The target was the FMN-dependent NADH:quinone oxidoreductase of Rhizobium meliloti: MKILHIDSGILGEHSVSRRLTSAIVSQLKADRPDAEITYRDLASERVPHLTGAQIMAPADLEGVDALLAADVRIGRQMLEEFLAADTVVVGAPMYNFSIPSQLKAWIDRLAVAGKTFRYTEAGPEGLAKGKKLIVASTRGGHYSVAPASAMDHQETYLRSVFGFFGITDIEFIRAEGLNLGPDQKQFAIAEAEKTIAEGNVLKLAS

The starting design was an 81-residue minibinder: SRSRLKKILKKAYKYYLIITRTSDPEKRRKAFRKLKKALEELFGGDDEDVDNVINFIFFFNLSYSEIVEFVEEKLRRKRKR

The predicted pose of the binder on its target:
């Protein structure tokens, strides 16, 4: 089993999403000791913003200057890691009602025609089938219930974009209310870690 | 020629607009096939370049002028072979 572990929280050791992704990967590794883990920290290993030049670059990179070629190759490596993974574990703290900007930049490198999606006469078709996505979804407030749930552009966006790639087996491990006091924070973390330790939600749907 | 290219791409763009505006699945399917056929006239058949152009048009919602620029670039690189 190949696991891709992505962190995007900007608060380092204080990031709850990093704590939860670490716990998820540890549980997956305990269940499958032969699992191969690829790790990317998007907060420290920054992904350049997608540009038109990268989109227009030829497959063989012929005639492309060295800086653009290097950027395209970084994106191709990220895509290869994603396509090779059986399980993708993503830390996604809510920033400004959505995902971190560096996580979005990484996602933009995965949206590759003929690799993760294509358009057919029946409409779009996702090509990254048979993968499980597990998201450590963290938020300072409470966004799981109405009316605040209308403000959640984090989980809804992730479900939409990975669904477009063909991933339907998506699990959100949520910890919310993290800025509402230390007791509430500890409770939210403990509940998320309990869910992770139970392991049922981490298994591939068959 | 560039005149022939633009004539074909105007036809392709017409079918693209039909696909984006219709709620009728059969009309969409027919327009998609006609769009693809128009692009095949430019690229000499159903190859990877045709599929790539189709995917880019839909994913980025390309305007007519953007489609012309993208296709001209694709054809220019193909001729280097």
């Amino acid at each position: 089993m190949k696991i891709l572990h992505i962190d995007s929280g900007i608060l380092g050791e204080h990031s709850v999403s990093r704590r939860l992704t670490s716990a998820i990967v540890s549980q997956l590794k305990a269940d499958r000791p032969d699992a191969e883990i690829t790790y990317r920290d998007l907060a420290s290993e920054r992904v350049p913003h997608l540009t038109g030049a990268q989109i227009m670059a030829p497959a063989d990179l012929e005639g492309v200057d060295a800086l653009l070629a290097a950027d395209v190759r970084i994106g191709r490596q990220m895509l290869e890691e994603f396509l090779a993974a059986d399980t993708v574990v993503v830390g996604a703290p809510m920033y400004n009602f959505s995902i971190p900007s560096q996580l979005k930049a990484w996602i933009d490198r995965l949206a590759v025609a003929g690799k993760t999606f294509r358009y057919t006469e029946a409409g779009p078709e996702g090509l990254a089938k048979g993968k499980k996505l597990i998201v450590a979804s963290t938020r300072g407030g409470h966004y799981s219930v109405a009316p605040a749930s209308a403000m959640d552009h984090q989980e809804t966006y992730l479900r939409s974009v990975f669904g477009f790639f063909g991933i339907t087996d998506i699990e959100f491990i949520r910890a919310e209310g993290l800025n509402l006091g230390p007791d509430q924070k500890q409770f939210a973390i403990a509940e998320a870690e309990k869910t992770i330790a139970e392991g049922n939600v981490l298994k591939l749907a068959s | 020629s560039r005149s022939r290219l633009k004539k074909i791409l105007k036809k392709a763009y017409k079918y693209y607009l039909i696909i984006t505006r219709t709620s009728d699945p059969e009309k969409r399917r027919k327009a998609f096939r006609k769009l693809k056929k128009a692009l095949e006239e430019l690229f000499g058949g159903d190859d990877e370049d045709v599929d790539n152009v189709i995917n880019f048009i839909f994913f980025f919602n390309l305007s007519y002028s953007e489609i012309v620029e993208f296709v001209e670039e694709k054809l220019r690189r193909k001729r280097k072979r």

The site had two main parts. On one side, the target's Phe117, Arg118 and Tyr119 formed a strand running into a loop at Thr120 and Glu121, with Phe164 nearby. On the other, its helical Ile55 and Met56 led into a loop carrying Pro58, Asp60 and Glu62. The binder's second helix faced the first part, its fourth helix faced the other, and its third helix reached both. Every structure and binding change described here was computed by a model, and none was measured.

The first mutant was Arg77→Gln, in the binder's fourth helix, where the arginine had rested on the target's Pro58 and hydrogen-bonded to the backbone of Glu62. The verdict was a predicted gain. Glutamine stayed against Pro58 and bonded to the backbone of the target's Met56 instead, perhaps an easier reach for a shorter, neutral side chain. The swap was kept.

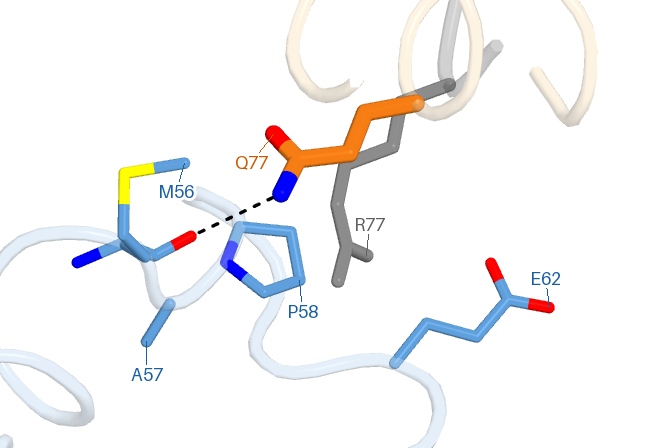
Arg77→Gln near the target's Met56, Pro58 and Glu62, with the old side chain gray, the new one orange and target residues blue. Here and below, any dashes link polar atoms that lie close in one sampled model; the description keeps to bonds found in a majority of the models.

Phe56→Leu replaced a third-helix ring that lay against the target's Ile55. With this swap, the binder was predicted to hold the target about as tightly as the best design so far. Leucine still reached Ile55, suggesting that this hydrophobic contact did not require a ring. Phe56 stayed.

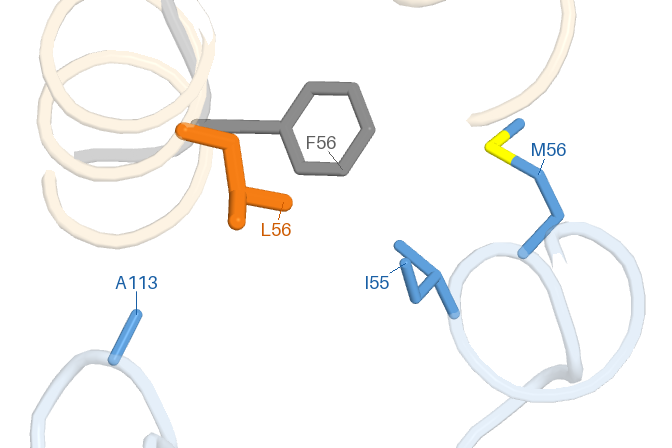
Phe56→Leu beside the target's Ile55, Met56 and Ala113.

Next came Phe58→Tyr + Glu73→Ala. In the third helix, Phe58 had touched the target's Tyr119, while in the fourth, Glu73 had touched its Met56. This variant seemed, in the model, to bind far less strongly than the best design so far. No reliable arrangement of the complex emerged, so there were no new contacts to read. Either swap could have been responsible, and both were dropped.

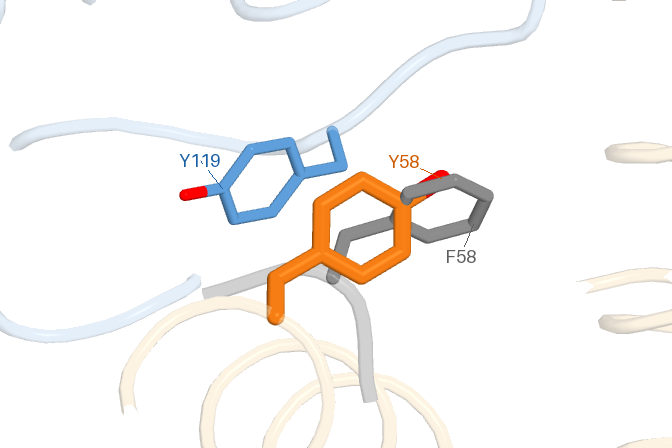
Phe58→Tyr with the target's Tyr119.

Phe32→Met altered a second-helix residue that spanned the target's Tyr119, Thr120 and Glu121. The binder ended up with much worse predicted binding, and the model could not place it with confidence. Methionine is hydrophobic too, but its flexible chain probably could not stand in for a broad, flat ring. Phe32 remained.

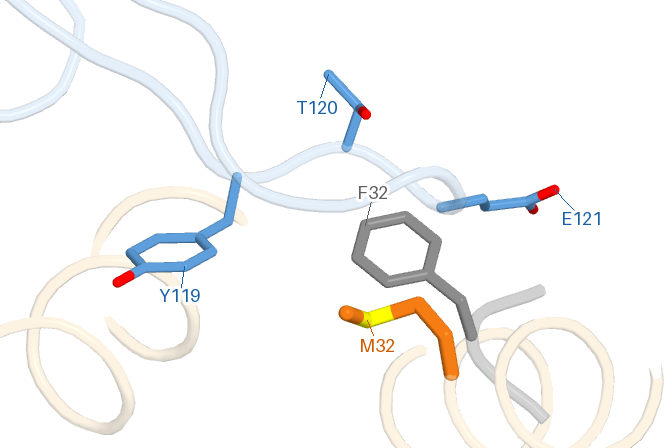
Phe32→Met alongside the target's Tyr119, Thr120 and Glu121.

Phe58→Trp changed, on its own, the binder's ring that leaned on the target's Tyr119. Predicted binding went down steeply, again without a trustworthy pose, and the swap was discarded. Both mutants that enlarged residue 58 had now fared badly, which suggested limited room there.

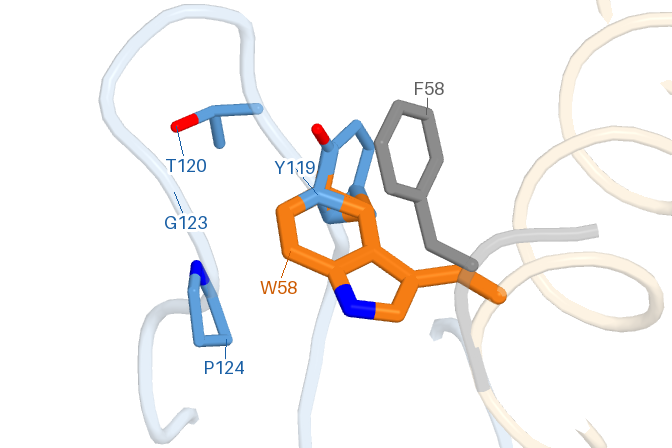
Phe58→Trp near the target's Tyr119, Thr120, Gly123 and Pro124.

In Arg28→Tyr + Asn55→Ser, the second-helix arginine had only grazed the target's Glu121. The third-helix asparagine had touched the target's Ala113 and Arg118 and hydrogen-bonded to the backbone of Tyr119. The computed verdict was a gain, and both swaps were carried forward.

Tyr28 lay against the target's Glu121 and Gly123, while Ser55 preserved the old contacts and added Phe117. Elsewhere, the binder's Lys80 formed a salt bridge with the target's Glu62, although Glu73 lost its contact with the target's Met56 and Gln77 its hydrogen bond. A ring covering the loop and a smaller residue fitting against the strand could each have helped.

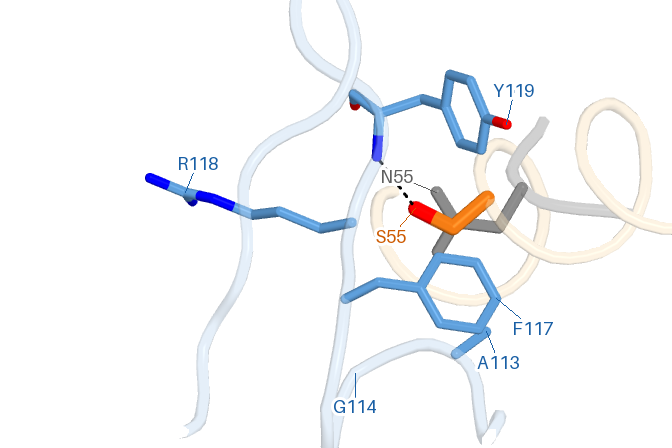
Asn55→Ser among the target's Ala113, Phe117, Arg118 and Tyr119.

Phe58→Asn + Lys80→Arg changed the ring beside the target's Tyr119 and the fourth-helix lysine paired with its Glu62. This binder was predicted to grip the target more tightly, and it became the best design so far. Asn58 still touched Tyr119, Arg80 formed salt bridges with both Asp60 and Glu62 of the target, and the binder's Tyr28 gained a hydrogen bond to the backbone of the target's Thr120. Arginine's wide charged tip may have suited the acidic loop, and a smaller residue 58 may have eased crowding, but their shares could not be separated.

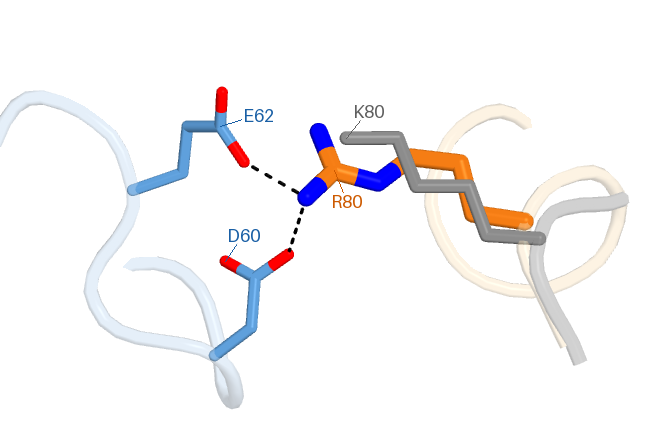
Lys80→Arg with the target's Asp60 and Glu62.

The next mutant was Arg29→Lys + Phe59→Ile. Second-helix Arg29 had lain along the target's Glu121, and third-helix Phe59 had nestled against its Ala111, Phe117 and Phe164. The variant appeared to bind less strongly in the prediction and was set aside.

Lys29 kept its contact, whereas Ile59 reached the two phenylalanines but not Ala111. Other contacts shifted around the target's Met56, and the binder's Ser55 slipped off the target's Arg118. A shorter, branched side chain may have filled the hydrophobic patch less well, though this pair alone could not establish that.

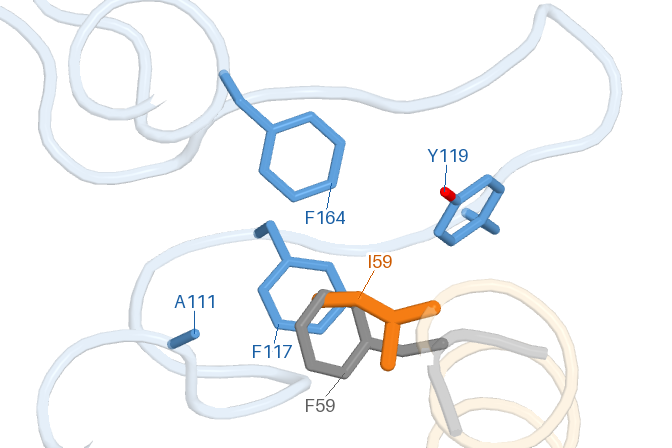
Phe59→Ile near the target's Ala111, Phe117, Tyr119 and Phe164.

Asp51→Ser + Phe60→Tyr made two changes in the third helix, where Asp51 had lacked a stable partner and Phe60 had rested on the target's Ile55. The binder ended up binding better in the model, and both swaps were kept. Ser51 only brushed the target's Arg118 and Tyr119, and Tyr60 met Ile55 as before. Such similar contacts did not explain the improvement or show which swap supplied it.

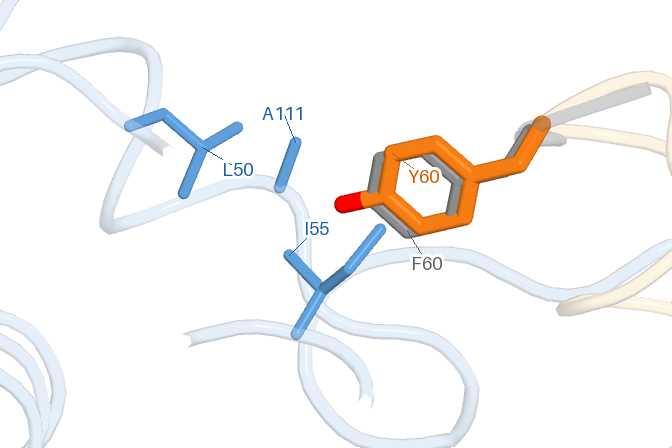
Phe60→Tyr near the target's Leu50, Ile55 and Ala111.

Phe70→Met + Glu73→Lys lay in the fourth helix, where Phe70 had pressed on the target's Met56 and Glu73 now only skimmed its Pro58. Predicted binding went down, so neither swap was adopted. Met70 still touched Met56 and Lys73 grazed it, while the binder's Gln77 and Arg80 added contacts along the target's neighboring loop. Those additions apparently did not make up for losing the ring, reversing the charge, or both.

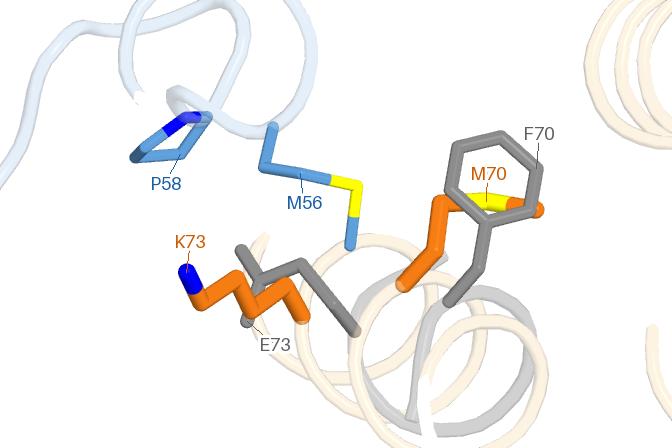
Phe70→Met + Glu73→Lys beside the target's Met56 and Pro58.

Arg29→Lys + Glu73→Thr replaced the arginine against the target's Glu121 and the glutamate at the fringe of its Pro58. The predicted verdict was neutral. Lys29 maintained its contact, and the binder's Thr73 and Gln77 both settled against Pro58, with no evident benefit. The best design so far was unchanged.

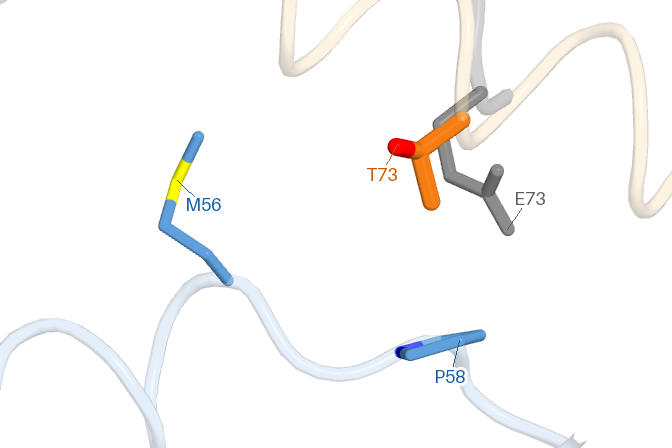
Glu73→Thr near the target's Met56 and Pro58.

Lys36→Ser + Phe70→Leu combined a second-helix residue that had no lasting target contact with the ring on the target's Met56. This binder was predicted to hold the target more loosely and was not kept. Ser36 made no lasting contact either, and Leu70 hardly reached Met56. Aromatic rings often pair well with methionine, so losing Phe70 was a plausible cause in both mutants that replaced it, though neither isolated it.

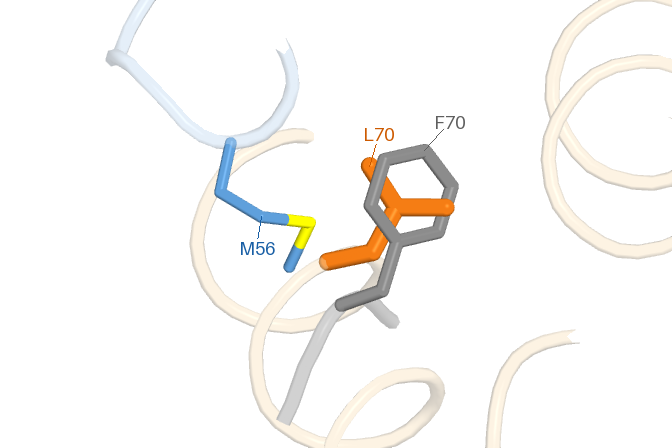
Phe70→Leu with the target's Met56.

Phe32→Tyr added a hydroxyl to the ring lying across the target's Tyr119, Thr120 and Glu121. The variant seemed to have about the same predicted affinity as the best design so far. Tyrosine kept all three contacts and hydrogen-bonded to the backbone of Tyr119. A new hydrogen bond often just replaces one with water, which may be why it brought no advantage. Phe32 was retained.

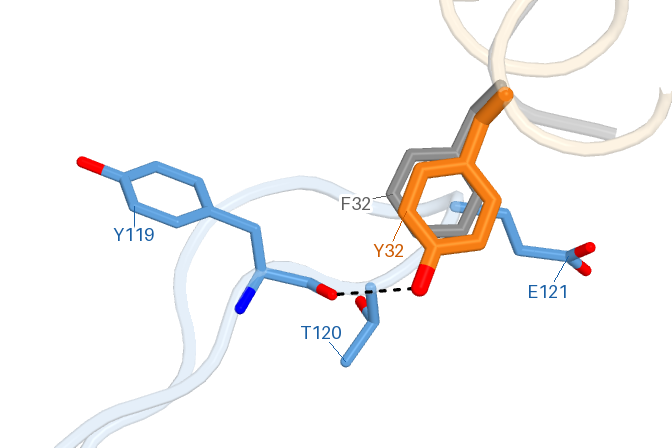
Phe32→Tyr against the target's Tyr119, Thr120 and Glu121.

Asp47→Asn + Lys78→Phe changed residues in the third and fourth helices, neither in regular contact with the target. The binder ended up with predicted binding much as before. The replacements found no stable partners either, probably because they sat outside the interface, and they were not carried forward.

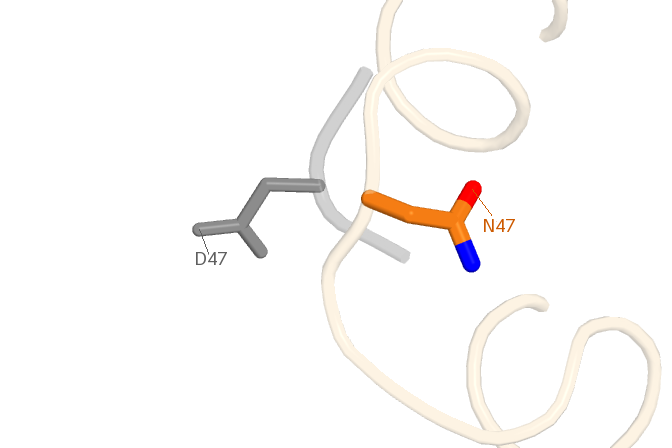
Asp47→Asn, with no target residue close enough to be drawn.

Arg29→Lys + Phe32→Tyr revisited the arginine on the target's Glu121 and the ring spanning its Tyr119 to Glu121. Computed binding stayed put, as did the best design so far. Lys29 held its contact and Tyr32 made its backbone hydrogen bond again. Since Phe32→Tyr alone had also been neutral, lysine appeared harmless at 29, which pointed to Phe59→Ile as the likelier cause of the earlier loss.

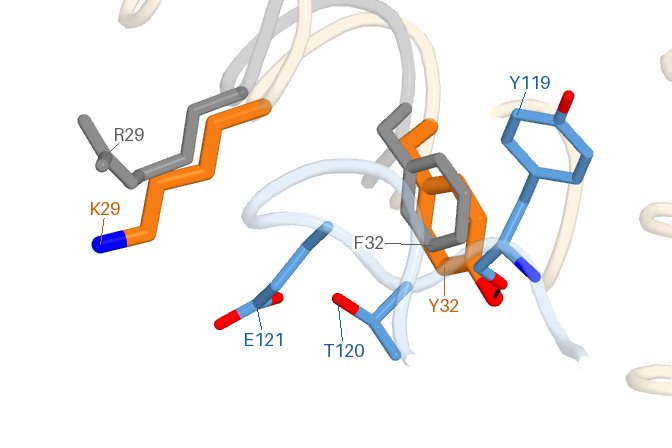
Arg29→Lys + Phe32→Tyr near the target's Tyr119, Thr120 and Glu121.

Phe32→Leu put a branched side chain in place of the ring over the target's Tyr119, Thr120 and Glu121. The verdict was a large predicted loss, and the swap was dropped. Leucine touched Thr120 and Glu121 but missed Tyr119, and extra contact between the binder's Arg33 and the target's Glu121 did not compensate. Taken with methionine and tyrosine, this implied that position 32 needed an aromatic ring, whereas leucine had sufficed at the binder's position 56.

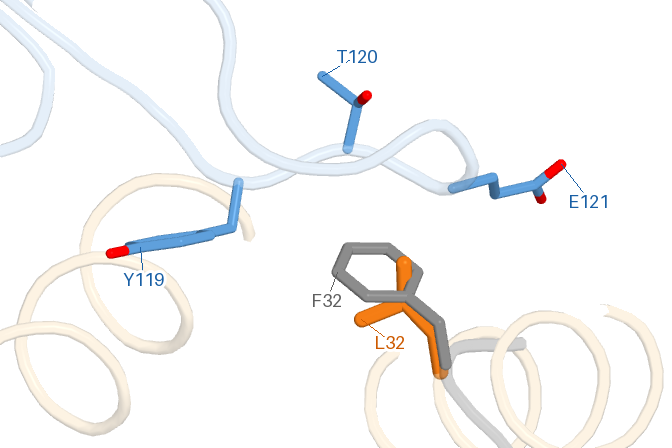
Phe32→Leu beside the target's Tyr119, Thr120 and Glu121.

Glu26→Arg + Phe32→Tyr paired a charge reversal at a second-helix position with no steady partner and a change to the ring on the target's Tyr119 to Glu121. This binder was predicted to bind just like the best design so far, and did not replace it. Arg26 stayed out of contact and Tyr32 behaved as before, so charge at position 26 seemed to matter little.

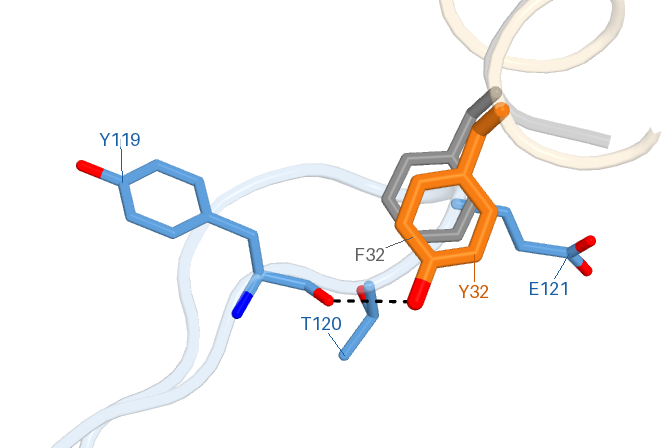
Phe32→Tyr with the target's Tyr119, Thr120 and Glu121.

In Ser55→Asp + Arg80→Lys, the serine had touched the target's Arg118 and bonded to the backbone of Tyr119, and the arginine had formed a salt bridge with the target's Glu62. The variant appeared to bind far less strongly in the model, and both swaps were rejected.

Asp55 kept the backbone bond, touched the target's Ala113 and Tyr119, and formed a salt bridge with Arg118, to which the binder's Asn52 also hydrogen-bonded. Lys80, however, lost hold of the target. That lost pairing, or the cost of stripping water from a carboxylate in a close-fitting spot, may have outweighed the new bonds.

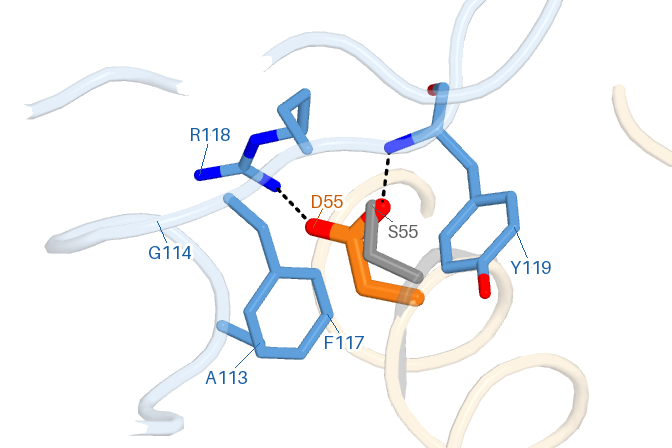
Ser55→Asp among the target's Ala113, Phe117, Arg118 and Tyr119.

The best design overall carried Arg28→Tyr + Asp51→Ser + Asn55→Ser + Phe58→Asn + Phe60→Tyr + Arg77→Gln + Lys80→Arg. It had a confidently modelled interface and was predicted to bind far better than the starting design: SRSRLKKILKKAYKYYLIITRTSDPEKYRKAFRKLKKALEELFGGDDEDVSNVISFINFYNLSYSEIVEFVEEKLRQKRRR

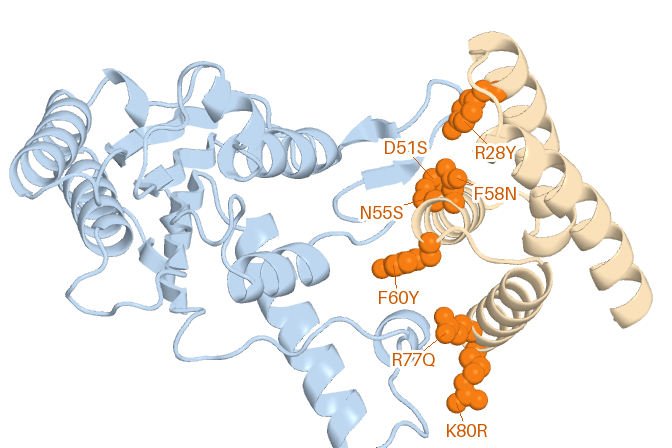
The final complex, with the target pale blue, the binder pale orange and side chains that differ from the start shown as orange spheres.

For this target, the predictions favored a core of aromatic binder residues. The clearest case was phenylalanine or tyrosine at 32, across the target's Tyr119 to Glu121. Paired swaps also supported Phe59 against the target's Ala111, Phe117 and Phe164, Phe70 on its Met56, and Tyr28 along its Thr120 to Gly123 loop. The target's Ile55 was covered by the binder's Tyr60 and by position 56, where phenylalanine and leucine both served.

Beside the target's strand, the favored designs had small, neutral, polar residues, Ser55 and Asn58. Positive side chains met its acidic loops: the binder's Arg33 and either arginine or lysine at 29 faced Glu121, and Arg80 paired with Glu62. Glutamine was preferred to arginine at binder position 77, although its early hydrogen bond did not persist.

The predictions argued against methionine or leucine at binder position 32 and tryptophan at 58. Less certainly, because those swaps came in pairs, they disfavored tyrosine at 58, removing the rings at 59 or 70, and combining Asp55 with Lys80. An added hydrogen bond or salt bridge was not enough by itself to signal better predicted binding.